# Substitutions in a nanobody directed against serine acetyltransferase

The target was serine acetyltransferase from Bacillota: MNSIDSGLSIAHYGLLTIGNCKIGKNCRIQEGVNIGSTSGDIKAATIGDNVFVGTGAKIIGNIKIADNVVIGAGSVVTKSILEEGVTYAGVPARKISNNDSKKFIDSRLID

The starting nanobody, numbered sequentially along its chain, was: QVQLQESGGGLVQAGGSLRLSCAASGNTDLLYIMGWYRQAPGKEREFVAAISRGGSTSYADSVKGRFTISRDNAKNTVYLQMNSLKPEDTAVYYCASLDGMYWGQGTQVTVSS

This is the structural model for those sequences.
């Protein structure tokens, strides 16, 4: 449990960080997620507000993740995601949908 | 809630093909993006492929060109066509929602050399 408090962020277990990251408000980060830097860098990702990161996803490098993004379970994100409110999945991750994170952040969708 | 049921696994020789199916039931309106994952003994569960309701796909590089994900929205079923199978594809294959909240029980795929 090595997490960086970025204001009113929500972080969950399984987060591993090799460098510094920032996580915005109202994020949901599932278990097994790794947010780390690349070899030789000290900075990791800057993650915006209302981002959902699915179980086992890896966010690697000093990259930026825009607000309201969904990162699919098991995906590996190695490039910045600058478009707000989209869904990325894959290894490496790519945009797969224009769905934003609202349904994944809203507890009614989990029920 | 959502229930996912995989089928189609089995034993196949290297170079062969298998088609996996994943039938979804329950509140399937929550299944915007579905995916296939796999886990070999002693390894982390890894992403294989995902497909959106609209048909956009993404793959892991290790299977690209050999595996094809598809879905039939009317039947609430997602498929994984696996061609040119290799021994390293041996794993339990899981169907899952993209958020990782719903997982099937898994179906064993064994590729013999």
């Amino acid at each position: 449990m090595n997490s960086i408090d970025s204001g009113l962020s929500i972080a969950h277990y399984g987060l591993l960080t090799i460098g510094n990251c920032k996580i915005g408000k109202n994020c949901r980060i599932q278990e097994g997620v790794n947010i780390g830097s690349t070899s030789g860098d000290i900075k990791a990702a800057t993650i915006g507000d209302n981002v959902f990161v699915g179980t086992g996803a890896k966010i690697i490098g000093n990259i930026k993740i825009a607000d309201n993004v969904v990162i699919g379970a098991g995906s590996v994100v190695t490039k910045s995601i600058l478009e707000e409110g989209v869904t990325y999945a894959g290894v490496p991750a790519r945009k797969i949908s224009n769905n934003d994170s609202k349904k994944f952040i809203d507890s009614r969708l989990i029920d | 809630q959502v229930q996912l049921q995989e089928s189609g696994g089995g034993l196949v020789q290297a170079g062969g093909s298998l088609r996996l199916s994943c039938a979804a039931s329950g509140n399937t309106d929550l299944l915007y993006i579905m995916g296939w994952y796999r886990q070999a003994p002693g390894k982390e569960r890894e992403f294989v492929a995902a497909i959106s309701r609209g048909g956009s796909t993404s793959y892991a590089d290790s299977v690209k060109g050999r595996f094809t994900i598809s879905r039939d929205n009317a039947k609430n079923t997602v498929y994984l066509q696996m061609n040119s199978l290799k021994p390293e594809d041996t794993a339990v294959y899981y169907c899952a929602s993209l958020d990782g909240m719903y997982w099937g029980q898994g179906t064993q795929v064994t590729v013999s050399s």

All structures and changes in binding described here were computed predictions, not measurements.

## A50→Y + L98→Y

Benchmarked against the starting design, the first incumbent, the A50→Y + L98→Y mutant ranked far lower for predicted binding. L98 in CDR3 had rested against target G72 and A89 and shared a backbone hydrogen bond with target A73, while A50 in CDR2 had grazed target A89 and I96. The mutant could not be placed reliably. Two tyrosines may have crowded this surface, although neither was tested alone.

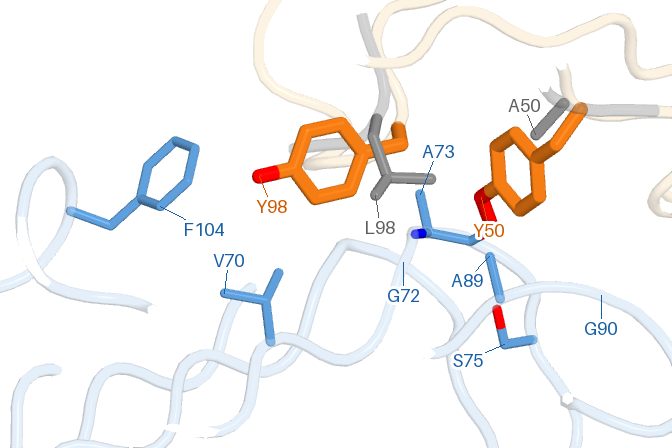
A50→Y + L98→Y, with old side chains gray, new ones orange and target residues, including G72, A73 and A89, blue. These views use one predicted model apiece and draw its polar contacts as dashes; the text counts only contacts that most of the models share.

## T57→S

T57→S was expected to weaken the complex. This CDR2 residue formed a backbone hydrogen bond to target R94 both before and after, so the contacts did not explain the loss. The branched side chain of threonine may have helped to hold the local backbone in shape.

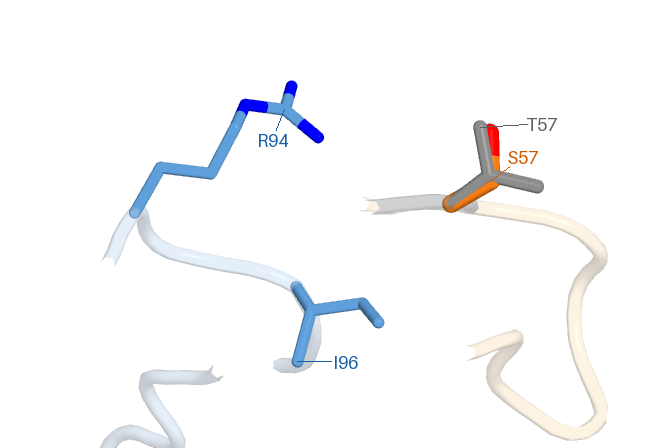
T57→S beside target R94 and I96.

## G100→Q

G100→Q sharply worsened modelled binding. The CDR3 glycine had lightly touched target T55 and A73, and with glutamine no dependable binding mode emerged. The position plausibly needed the small size or backbone freedom of glycine.

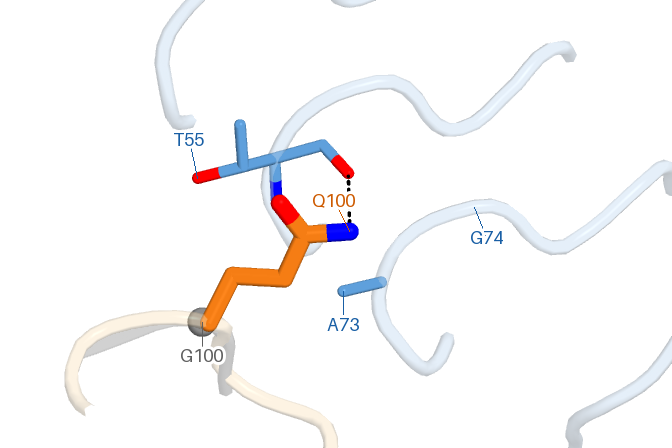
G100→Q with target T55, A73 and G74.

## Y59→F + L98→F

Relative to the incumbent, Y59→F + L98→F ranked much lower for predicted binding. Y59 in CDR2 had only skimmed target G90 and V91, whereas L98 had been seated on target G72 and A89. The mutant's placement was uncertain. A second loss involving an aromatic residue at 98 suggested a poor fit for rings there, without excluding an effect of Y59→F.

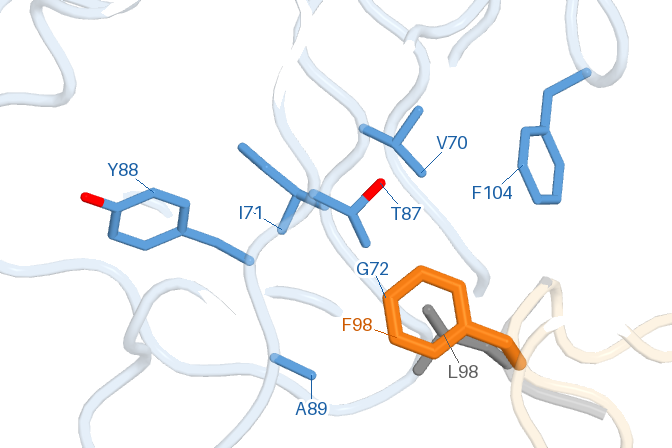
L98→F among target residues including G72, T87, A89 and F104.

## D99→W

D99→W was predicted to weaken the complex severely. The CDR3 aspartate had lain against target F52 and F104, but tryptophan yielded no credible arrangement. Although aromatic neighbours might seem to invite another ring, the indole was perhaps too large for the space.

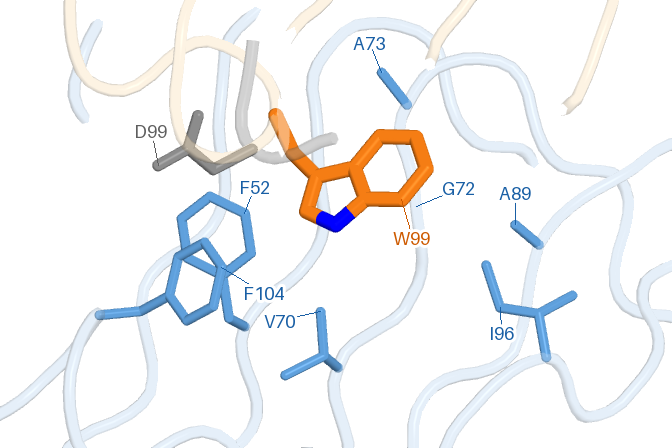
D99→W with target residues including F52 and F104.

## I33→T

I33→T worsened computed binding. The CDR1 isoleucine had packed against target T87 and I96, whereas threonine kept only a glancing contact with I96. The shorter, more polar side chain probably covered this patch less well.

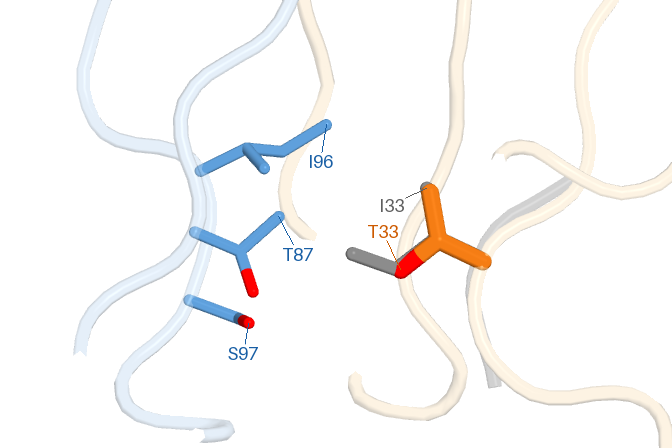
I33→T facing target T87, I96 and S97.

## S52→T + T57→G

The S52→T + T57→G mutant ranked far below the incumbent for predicted binding. In CDR2, S52 had brushed target I96 and T57 had made its backbone hydrogen bond to target R94. No reliable complex was obtained afterwards. Glycine may have loosened this segment, but its effect could not be separated from that of the added methyl group at 52.

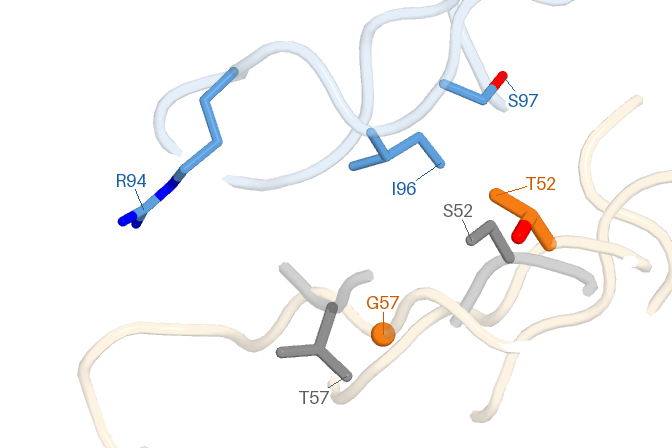
S52→T + T57→G near target R94, I96 and S97.

## Y32→F + S52→F

Y32→F + S52→F was expected to destabilize the complex greatly. Y32 in CDR1 had leaned on target K103 and hydrogen bonded to it, while S52 had just reached target I96. The mutant found no convincing orientation, leaving the lost hydroxyl at 32 and the new bulk at 52 both possible causes. The starting design remained the incumbent.

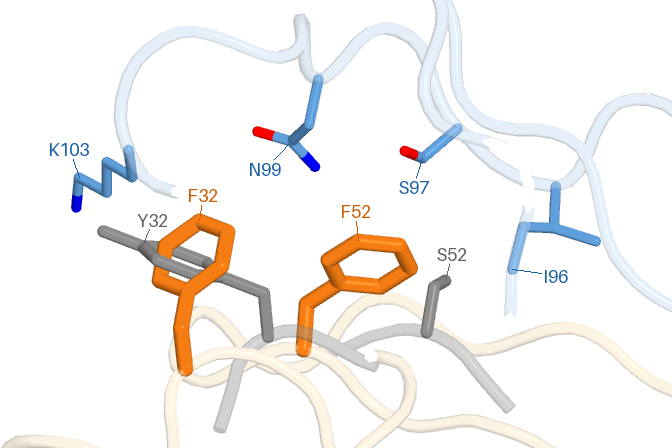
Y32→F + S52→F with target I96, S97, N99 and K103.

## Y32→M + S56→T

Y32→M + S56→T improved modelled binding, and both substitutions were carried forward. Methionine gave up the hydrogen bond to target K103 and only grazed that residue and target N99. In CDR2, T56 lay against target I96 as serine had. Its extra methyl group may have suited that hydrophobic neighbour, but neither substitution could be credited separately.

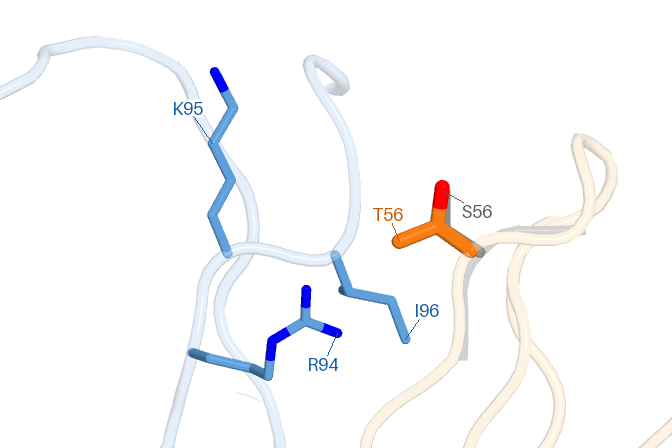
S56→T alongside target R94, K95 and I96.

## D29→E + Y59→I

Against the new incumbent, D29→E + Y59→I ranked about equally for predicted binding and was not kept. Neither acidic residue at CDR1 position 29 engaged the target steadily. Position 59 exchanged faint contacts with target G90 and V91 for a backbone hydrogen bond to target R94, with no evident net benefit.

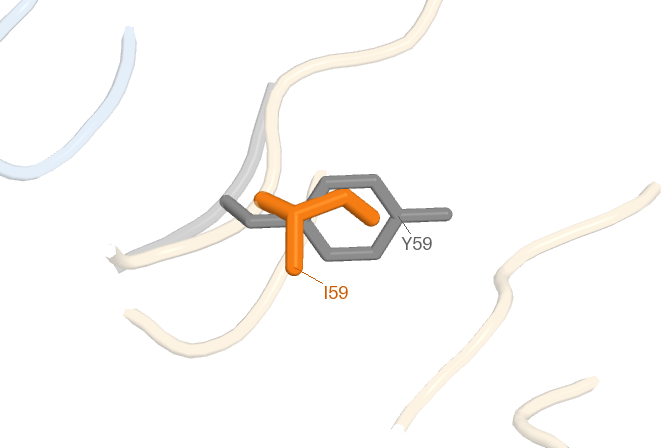
Y59→I, with no target residue close enough to be drawn.

## G100→Y

G100→Y was predicted to weaken the complex drastically. Where glycine had sat lightly beside target T55 and A73, tyrosine left no trustworthy binding mode. Since an amide and an aromatic ring fared alike, the likely problem was the loss of glycine itself.

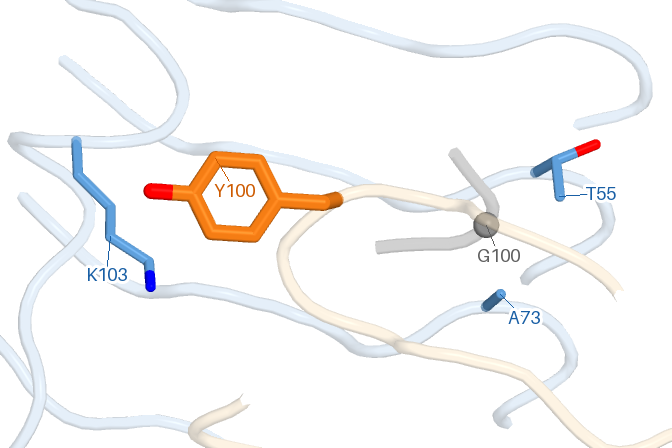
G100→Y laid onto the earlier design's pose, with target T55, A73 and K103.

## L30→F

L30→F left computed binding essentially unchanged and was not retained. The CDR1 leucine had scarcely reached target K103, and phenylalanine made no persistent contact. The position appeared too peripheral for a larger hydrophobic group to matter.

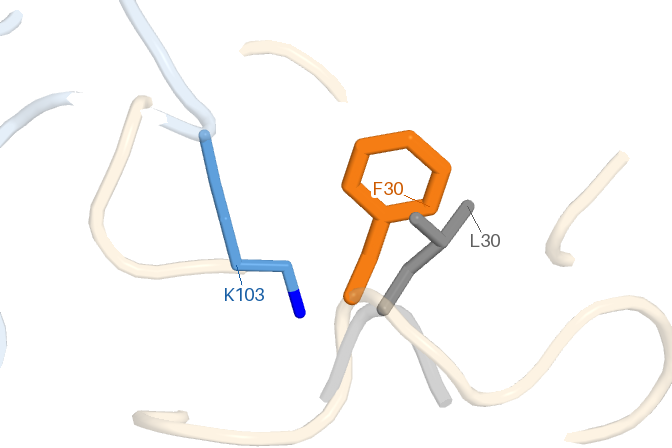
L30→F with target K103.

## G54→D

Compared with the incumbent, the G54→D mutant ranked higher for predicted binding and replaced it. Neither glycine nor aspartate at this CDR2 position touched the target consistently, so the contacts offered no explanation. An effect on loop conformation or longer-range electrostatics was conceivable.

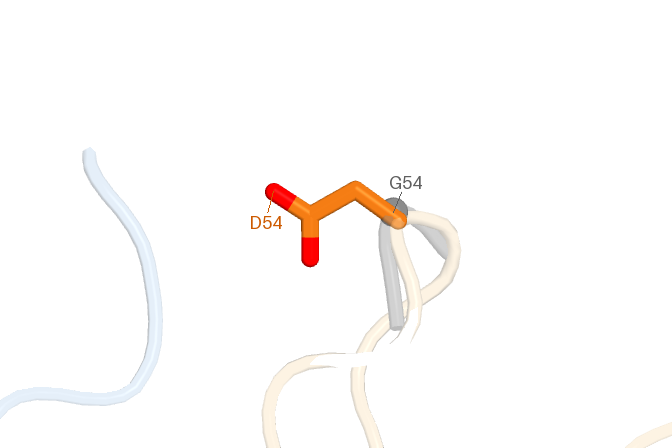
G54→D, with no target residue near enough to be shown.

## L98→M + G100→L

L98→M + G100→L was expected to give a much weaker complex. L98 had engaged target G72, A73 and A89, with G100 next to target T55 and A73, but the mutant could not be positioned with confidence. Earlier results made the loss of glycine a sufficient explanation, so tolerance of methionine at 98 remained unknown.

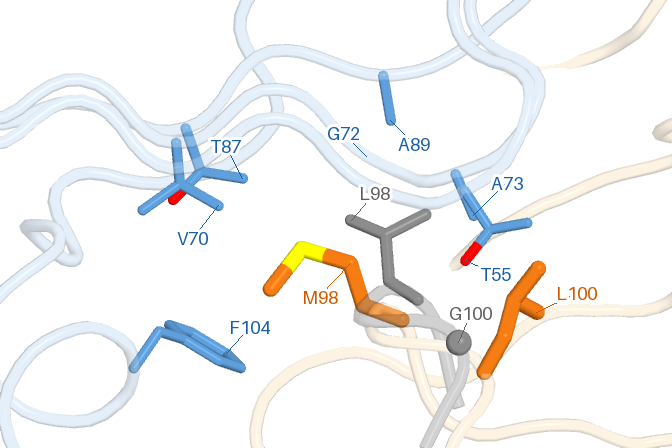
L98→M + G100→L with target residues including T55, G72, A73 and A89.

## S58→L

S58→L greatly worsened modelled binding. The CDR2 serine had hydrogen bonded to the backbone of target A89 and rested on target R94. Leucine packed against target A89, R94 and I96 but lacked that bond. Elsewhere, binder F47 lost its packing with target G74 and A89, and binder T57 its bond to target R94, suggesting that the larger side chain had displaced neighbouring parts of the interface.

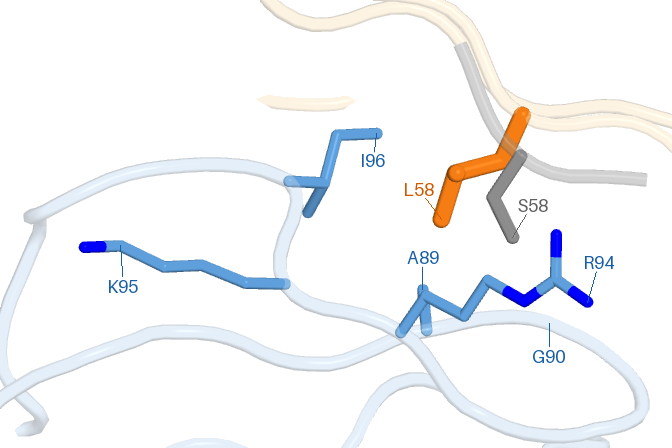
S58→L amid target residues including A89, R94 and I96.

## S58→R + M101→E

S58→R + M101→E ranked roughly level with the incumbent for predicted binding and was not adopted. Arginine packed against target A89, R94 and I96 and hydrogen bonded to the backbone of target K95 instead of A89. However, it and binder K64 now lay near the similarly positive target R94, to which binder T57 lost its bond. In CDR3, M101→E removed a slight contact with target R28. Unlike leucine, this pair preserved the packing of binder F47, which, with the new hydrogen bond, may have offset the costs.

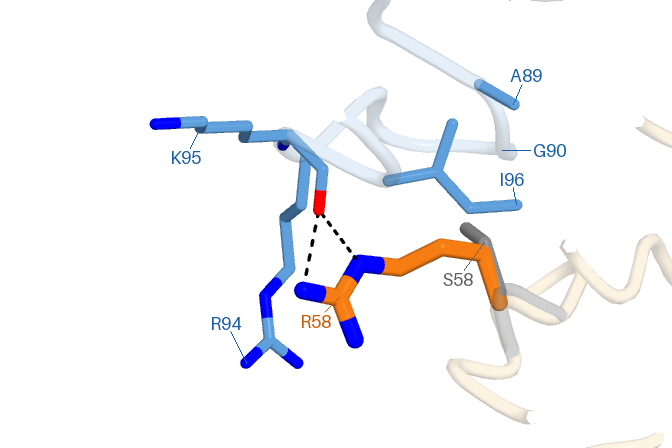
S58→R with target residues including A89, R94, K95 and I96.

## M32→F + Y59→G

M32→F + Y59→G was expected to leave the complex about as stable, and the incumbent stood. Methionine had by then only brushed target N99, whereas phenylalanine lay against target K103. Glycine at 59 replaced light contacts with target G90 and V91 by a backbone hydrogen bond with V91. Added flexibility may have cancelled these gains. The tolerance of F32 here also hinted that S52→F had caused the earlier loss with Y32→F.

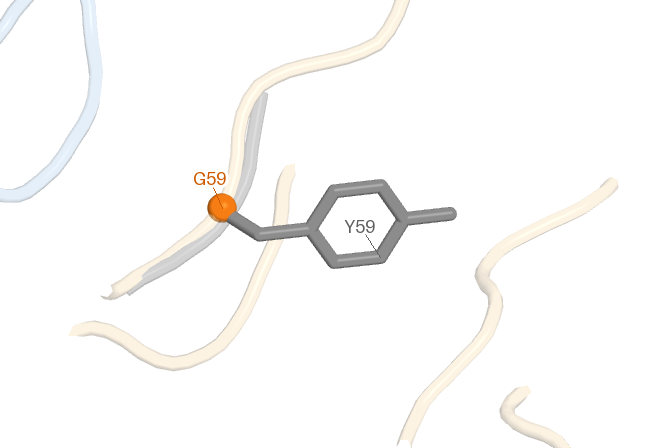
Y59→G, with no target residue within drawing distance.

## The best design and the preferences of the target

The best design carried Y32→M + G54→D + S56→T: QVQLQESGGGLVQAGGSLRLSCAASGNTDLLMIMGWYRQAPGKEREFVAAISRDGTTSYADSVKGRFTISRDNAKNTVYLQMNSLKPEDTAVYYCASLDGMYWGQGTQVTVSS

It ranked far above the starting design for predicted binding, and its interface was modelled with moderate confidence.

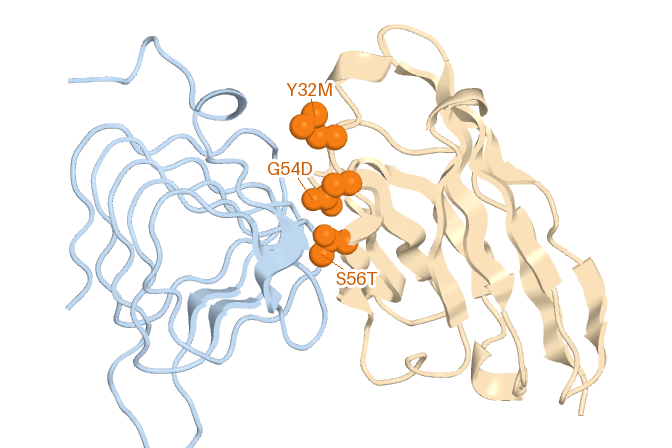
The final complex, with the target pale blue, the binder pale orange and side chains differing from the start as orange spheres.

The predictions favored keeping CDR3 intact, with L98 against target G72, A73 and A89, the compact D99 against target F52 and F104, and glycine at 100. Around target T87, R94 and I96, they preferred hydrophobic isoleucine at 33 and threonine at 57, with serine at 58 bonding to the backbone of target A89. Framework residues, none of them varied, completed the interface: Y37 bonded to target A73, E44 formed a salt bridge with target K58, F47 covered target G74 and A89 to V91, and A60 and D61 met target V91.

The predicted gains came from aspartate at 54 and from methionine at 32 combined with threonine at 56, while positions 29, 30 and 59 tolerated change without benefit. The predictions argued against replacing G100, against tryptophan at 99 and leucine at 58 and, less certainly, against aromatic residues at 50, 52 and 98. Overall, they favored preserving the existing close fit over adding bulk to gain contacts.